# Minibinder swaps against Sphingobacterium 5-oxoprolinase

The target was 5-oxoprolinase from Sphingobacterium, possibly a single domain of it.

Target sequence: MQTPHELYQHLVQNFHHYSIKELVNLNNDLVRNASWGTQKAAFRTAVLNSLARKGVNLSRIISHDDGFTTVQLVAVELGEDNTLIPLAC

Starting binder: SNAFRFSLTLLVADARDALKLVRKKRFAGHPEMRRLRREFYEALREVKREATEENMERLFNVAARVSEFVDRLLAEERARQ

Computed backbone of the complex, before any changes:
Amino acid sequence: MQTPHELYQHLVQNFHHYSIKELVNLNNDLVRNASWGTQKAAFRTAVLNSLARKGVNLSRIISHDDGFTTVQLVAVELGEDNTLIPLAC
Amino acid sequence: SNAFRFSLTLLVADARDALKLVRKKRFAGHPEMRRLRREFYEALREVKREATEENMERLFNVAARVSEFVDRLLAEERARQ
């Protein structure tokens, strides 16, 4: 049985070969699909980490409010400056 | 590494948000939820005390389980409506 951390490590290795566009599409599939199955949290974290490692700016979906970090579970598009832009509902 | 610490920060944030939602939905009394919440905060305290690879991995695993369990509870609630 694979732990969430083991899955995360596996995914990050595999996502090295994914394009930024493919990773953005994968994030959006995760957000839009309520039936994604188990370990969605580790999967999404791997996607976001892989985007960050490829130089994508995540600042528009991460906020720091009153000492808390909050990550928005939202669909995104890639802006001209390699920044993830949250899509409105 | 810095990459792993970034991912851990995101996952911990997700778990904390899930625990806030459980409190609002009155699921806090669920025996497994209470166990996971306790384990999560214990793991978080261990990382704050000493950020070893083992402690960070343990926190990662329990934070993921918190988020996934809450997602399952919410999905079951929606299916009953």

All structures, and all gains, losses and neutral effects described here, were computational estimates rather than measurements.

## The start of helix 1

The first trial, A3H, gave a predicted gain in affinity. Near the start of the binder's first helix, A3 had made a backbone hydrogen bond to target N49. Histidine kept that bond and also laid its ring against target R53, which probably added contact surface beyond the reach of a methyl group. This variant became the template, the best design so far and the basis for the next swap.

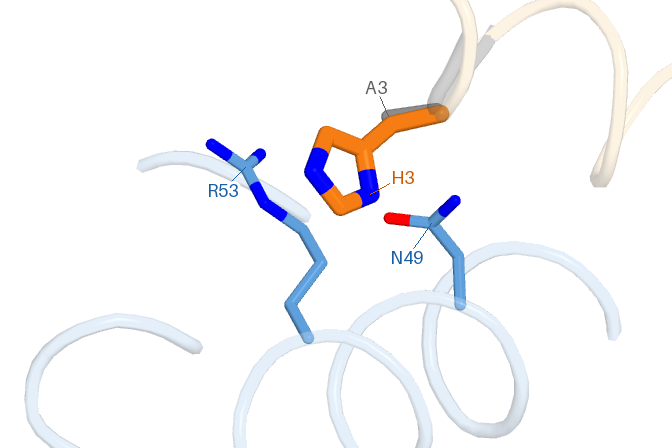
The A3H swap beside target N49 and R53, with the old side chain in gray, the new one in orange and target residues in blue. In every panel, a dashed line is a polar contact in that particular model; only those that persist from model to model count as bonds in the text.

## Helices 1 and 3 along the target's helical face

In the N61V variant, the predicted bond with the target was far weaker than in the template. N61, in the binder's third helix, had rested against target P4 and hydrogen-bonded to the backbone of H5. A valine side chain cannot form such a bond, and the variant could not be placed reliably on the target.

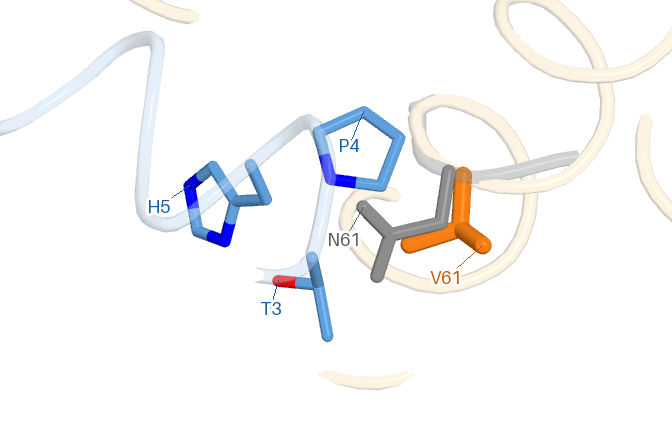
Binder swap N61V with target T3, P4 and H5.

The N61Q variant was also predicted to be a much weaker binder than the template. Glutamine retained the amide on a side chain one carbon longer, yet no dependable binding arrangement emerged. Having the same polar group was apparently not enough, and its distance from the helix may have mattered too.

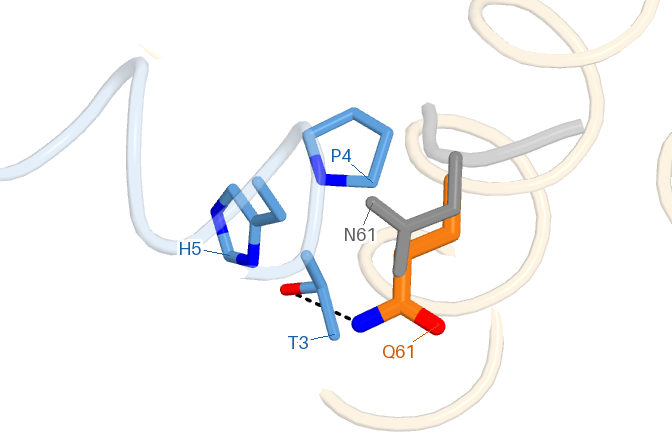
Position 61 in the N61Q trial, next to target T3, P4 and H5.

Variant F6P showed a large loss in computed affinity. In helix 1, binder F6 had lain against a nonpolar patch formed by target A52, L58 and I62. Proline removed the aromatic ring and, lacking a backbone NH, may also have distorted the helix. The modelled complex was too uncertain to separate these effects.

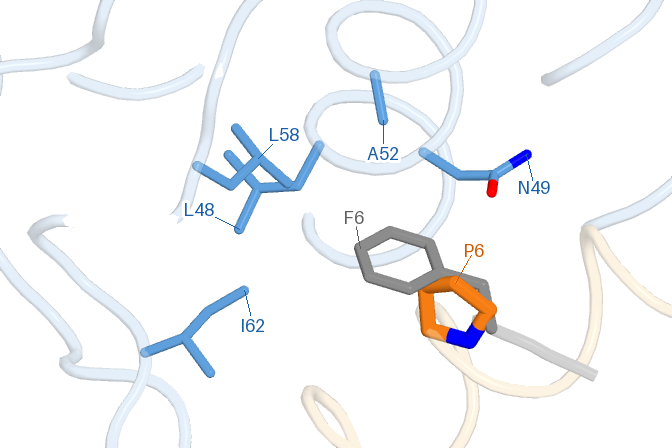
The F6P swap among target L48, N49, A52, L58 and I62.

With E68R, binding was predicted to be far weaker than in the template. Binder E68, in helix 3, had touched target Q39 and hydrogen-bonded to its backbone, whereas arginine lay against T38 instead. Binder F60 also lost contact with target T45, and binder N61 with target P4. The longer, oppositely charged side chain seemed to have unsettled the seating of helix 3.

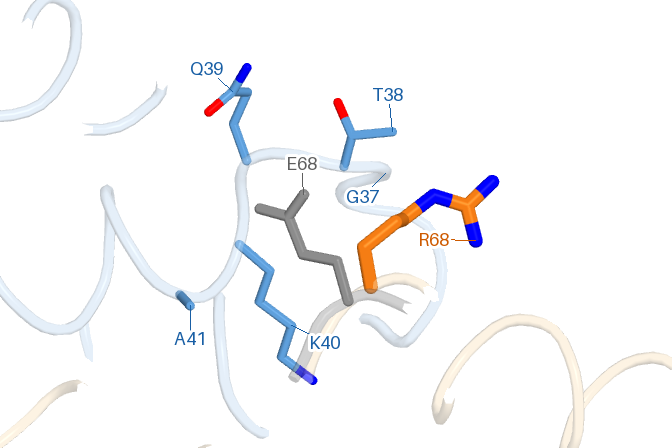
Binder swap E68R alongside the target stretch from G37 to A41.

The A64L variant came out as a much weaker binder in the prediction. Binder A64 had sat against target P4, one helical turn from N61. With leucine there, the binder had no well-defined position on the target. A plausible reading was that the helix approached closely enough here to fit a methyl group but not a bulky branched chain.

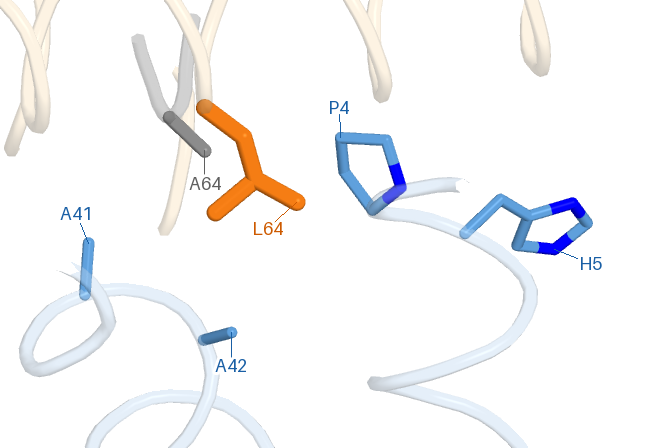
The A64L swap with target P4, H5, A41 and A42.

For S7G, the computed result was a large drop in affinity. Binder S7, in helix 1, had hydrogen-bonded to target Y8 and N49 while nestling against the Y8 ring. Glycine only grazed Y8, T45 and N49. Removing the hydroxyl probably broke a polar bridge between these target side chains, and glycine's flexibility may have loosened the helix as well.

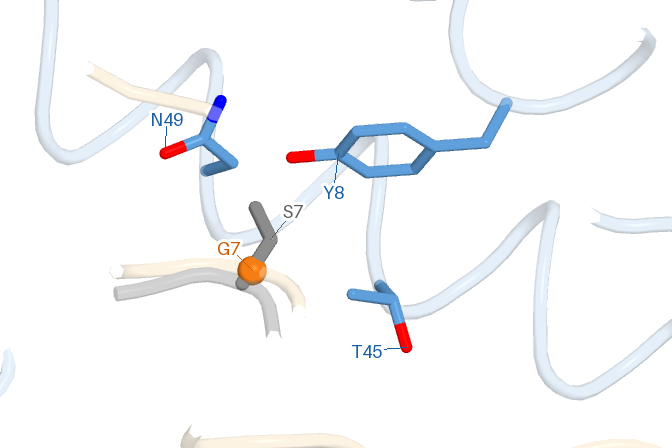
Binder swap S7G near target Y8, T45 and N49.

In the N61R variant, the modelled association was far weaker than the template's. Arginine replaced the compact amide beside target P4 and the H5 backbone with a long, positively charged chain, and no trustworthy complex resulted. Although arginine is a good hydrogen-bond donor, it probably could not reproduce asparagine's short-range geometry.

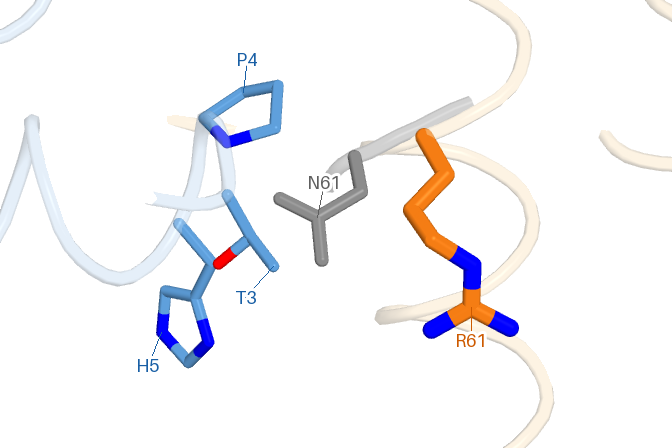
The N61R swap beside target T3, P4 and H5.

The S7Y variant was expected to bind much more weakly than the template. Tyrosine spread across target T45, L48, N49, A52 and L58, but made none of serine's hydrogen bonds to Y8 and N49. Its neighbours suffered too: binder H3 lost its backbone bond to target N49, binder F6 left target L58, and binder L10 left target L48. A new contact between binder E68 and target T38 did not compensate. The ring appeared to have crowded into space that other residues were already using well.

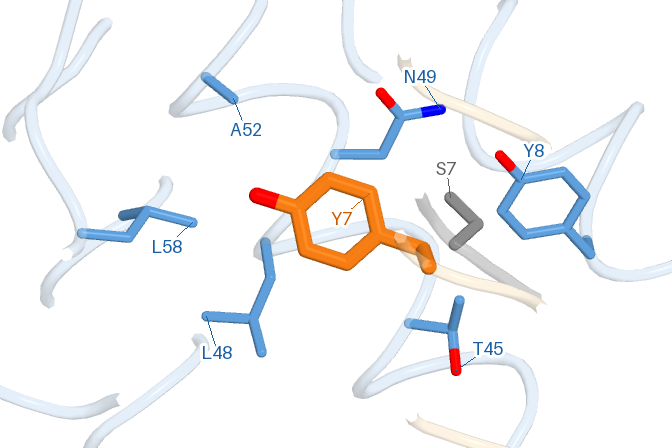
Binder swap S7Y with target Y8, T45, L48, N49, A52 and L58.

Variant L11R brought a steep loss in predicted affinity. Binder L11, further along helix 1, had leaned on the small nonpolar side chain of target A41. The arginine variant could not be positioned with any certainty. Covering a charged group without a partner is costly, which may explain why this spot suited leucine better.

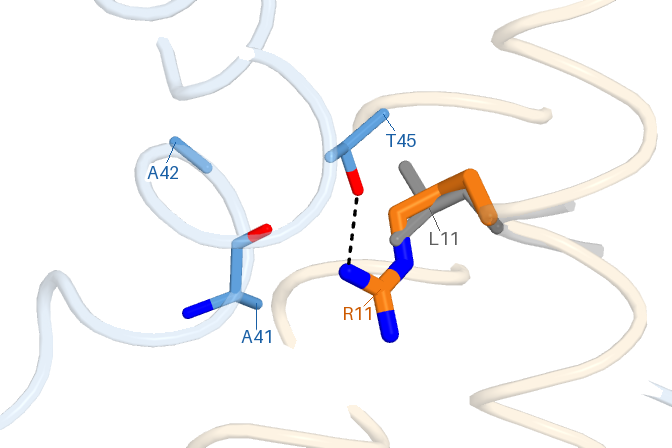
The L11R swap next to target A41, A42 and T45.

In the N61H variant, the computed bond with the target was again far weaker than in the template. Histidine can both donate and accept hydrogen bonds, but its rigid ring is larger than an amide and may have fitted poorly against target P4 and H5. The binder's placement was unreliable, so this remained an inference.

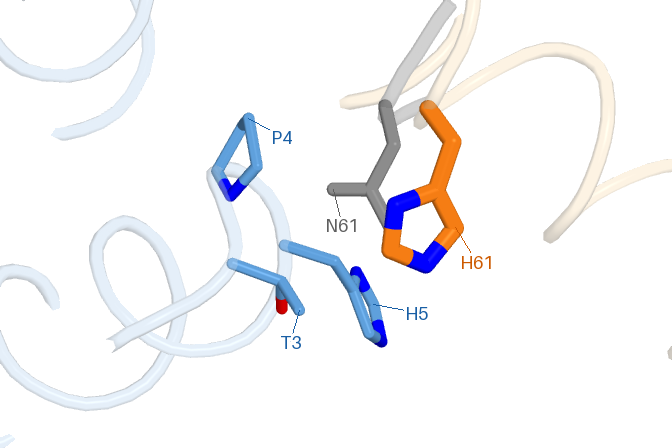
Position 61 in the N61H trial, with target T3, P4 and H5.

The H3S variant was predicted to be a stronger binder than the template. Serine gave up histidine's contact with target R53, kept the backbone hydrogen bond to N49, and added a side-chain hydrogen bond to that same residue. This short polar link was apparently worth more than the ring's contact. H3S was carried forward as the new template.

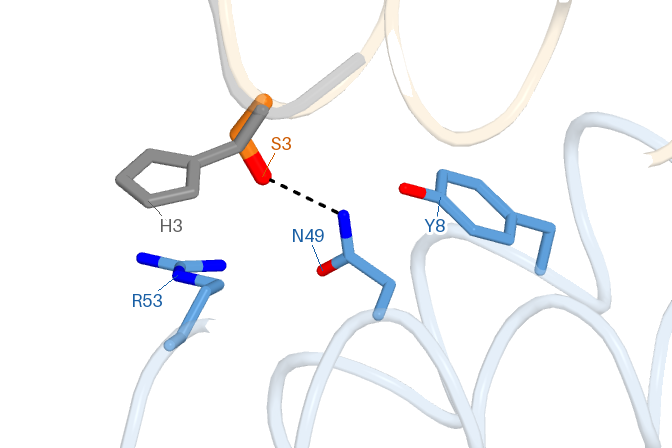
Binder swap H3S with target Y8, N49 and R53.

## The nonpolar patch and the P4–H5 site

Variant F6M showed a large predicted loss in affinity. Binder F6 had covered target A52, L58 and I62, while methionine touched N49 and A52 and no longer reached L58 or I62. Together with F6P, this suggested that the patch needed the breadth and shape of the aromatic ring, and that being nonpolar was not sufficient.

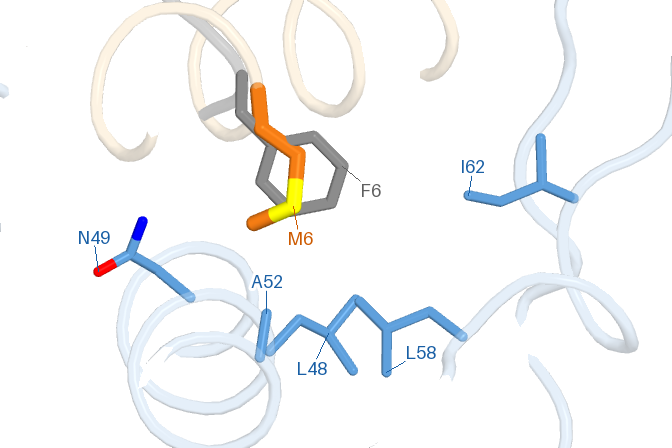
The F6M swap among target L48, N49, A52, L58 and I62.

With N61E, the predicted bond was weaker than in the template, though the drop was smaller than for the earlier swaps at this position. Glutamate preserved the contact with target P4 and the hydrogen bond to the H5 backbone. It also lay against H5 and hydrogen-bonded to target T3. These contacts did not explain the loss, or why glutamate fared better than the similarly sized glutamine, although the cost of stripping water from a charged group may have contributed to the decline.

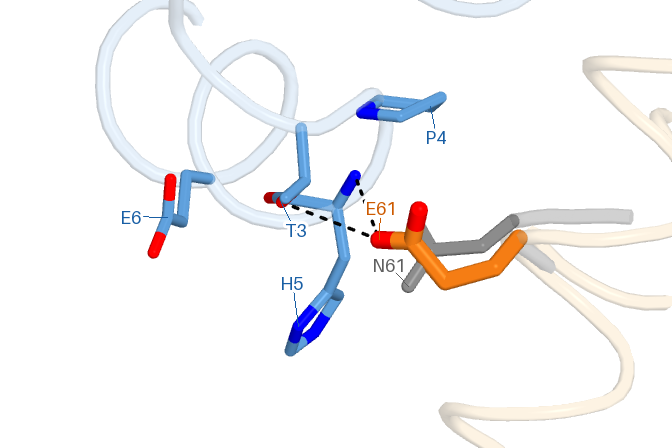
Binder swap N61E near target T3, P4, H5 and E6.

The L10E variant was computed to be a far weaker binder than the template. Binder L10, one turn past F6 in helix 1, had fitted against target L48, I62 and V71. None of these side chains could offer a carboxylate a polar partner, the likely reason that the variant found no convincing position on the target.

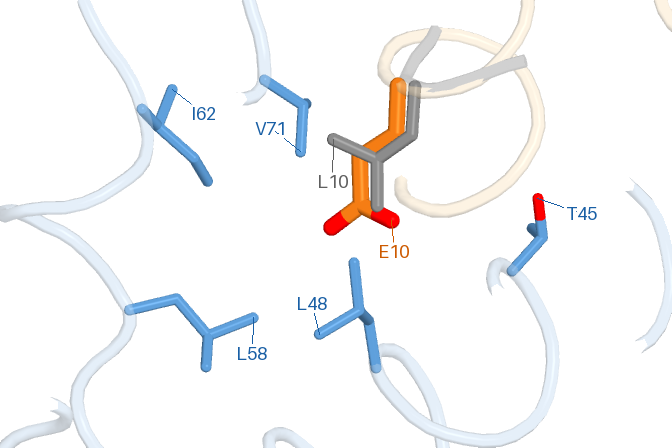
The L10E swap with target T45, L48, L58, I62 and V71.

For N61F, the estimate was a large loss in affinity, and the bound arrangement was uncertain. Phenylalanine might have been expected to stack against the ring of target P4, but it had no polar group to replace asparagine's bond to the H5 backbone. Like the other replacements, it lacked the combination of short reach and hydrogen bonding that this site seemed to reward.

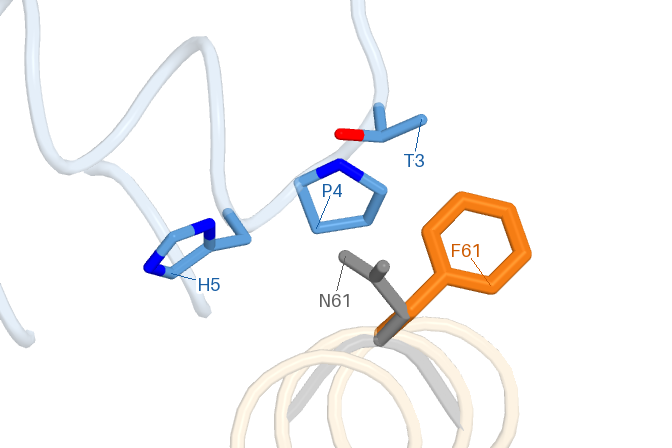
The N61F variant laid onto the template's pose, beside target T3, P4 and H5.

## Helix 3 beside Q39–A41 and P4

In the E68D variant, the bond with the target was predicted to be stronger than in the template. In that template, binder E68 had only brushed target T38 and Q39. The shorter aspartate settled against Q39 and hydrogen-bonded to the backbone of K40 and A41. Backbone NH groups at the start of a helix are natural partners for a carboxylate, and aspartate probably presented its charge at a more suitable distance. That reading also fitted the poor result for long, positive arginine. E68D was kept and became the template.

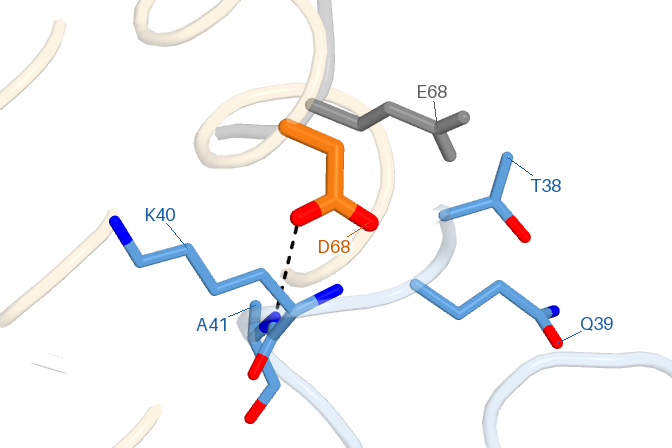
Binder swap E68D with target T38, Q39, K40 and A41.

The R65D variant was predicted to bind about as well as the template. Binder R65, in helix 3, had rested against target P4, which aspartate scarcely reached. Elsewhere, binder T9 gained a contact with target T69. Either these changes offset each other or position 65 contributed little despite the charge reversal. The swap was not carried forward.

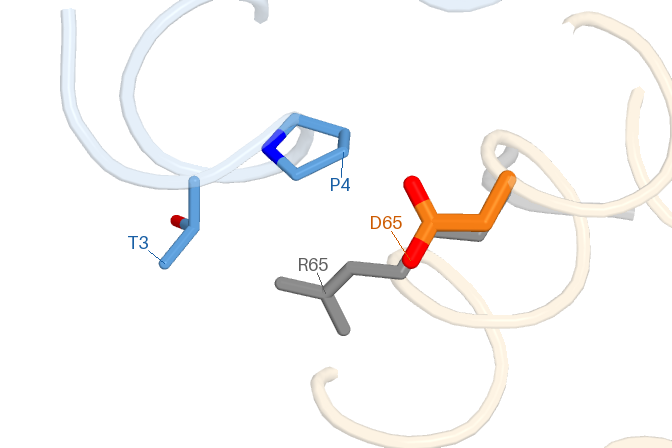
The R65D swap next to target T3 and P4.

## The resulting interface

The best design overall was the template produced by E68D. It differed from the start by A3S, reached by way of histidine, and E68D. Its predicted binding was far stronger than the starting binder's, and its interface was modelled with confidence.

Final binder: SNSFRFSLTLLVADARDALKLVRKKRFAGHPEMRRLRREFYEALREVKREATEENMERLFNVAARVSDFVDRLLAEERARQ

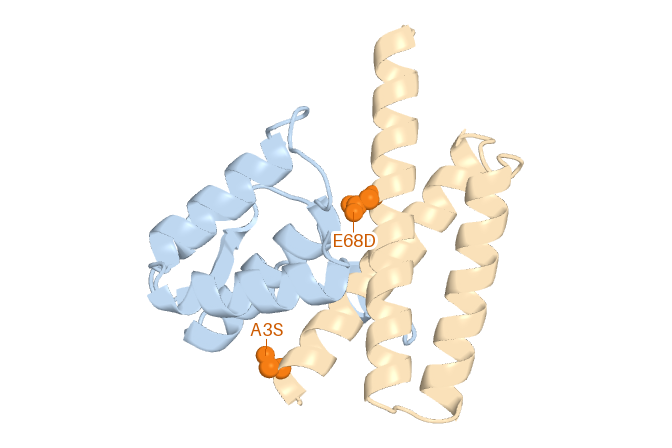
The whole final complex, with the target in pale blue, the binder in pale orange and side chains that differ from the start as orange spheres.

## What the predictions favored

Along binder helix 1, the predictions favored small polar side chains next to larger nonpolar ones. Serine suited position 3, where it bonded to target N49, and position 7, where it bridged target Y8 and N49. Phenylalanine at 6 and leucine at 10 covered the target's nonpolar patch of L48, A52, L58, I62 and V71, while leucine at 11 met target A41.

Along helix 3, they favored short side chains: asparagine at 61 for target P4 and the H5 backbone, alanine at 64 against P4, and aspartate at 68 for the backbone of target K40 and A41. Position 65 tolerated aspartate in place of arginine.

The final model also had binder F4 and F60 against target H5 and Y8, and salt bridges from binder D14 to target R44 and from binder D71 to target K40. No trial changed those binder residues, so their importance remained untested.

The predictions argued against charged groups at binder positions 10 and 11, added bulk at 7 and 64, glycine at 7, proline or methionine at 6, arginine at 68, and every replacement tried for N61. Touching more of the target was no guarantee of stronger predicted binding, and the design fared best with side chains whose length and chemistry matched their nearest partners.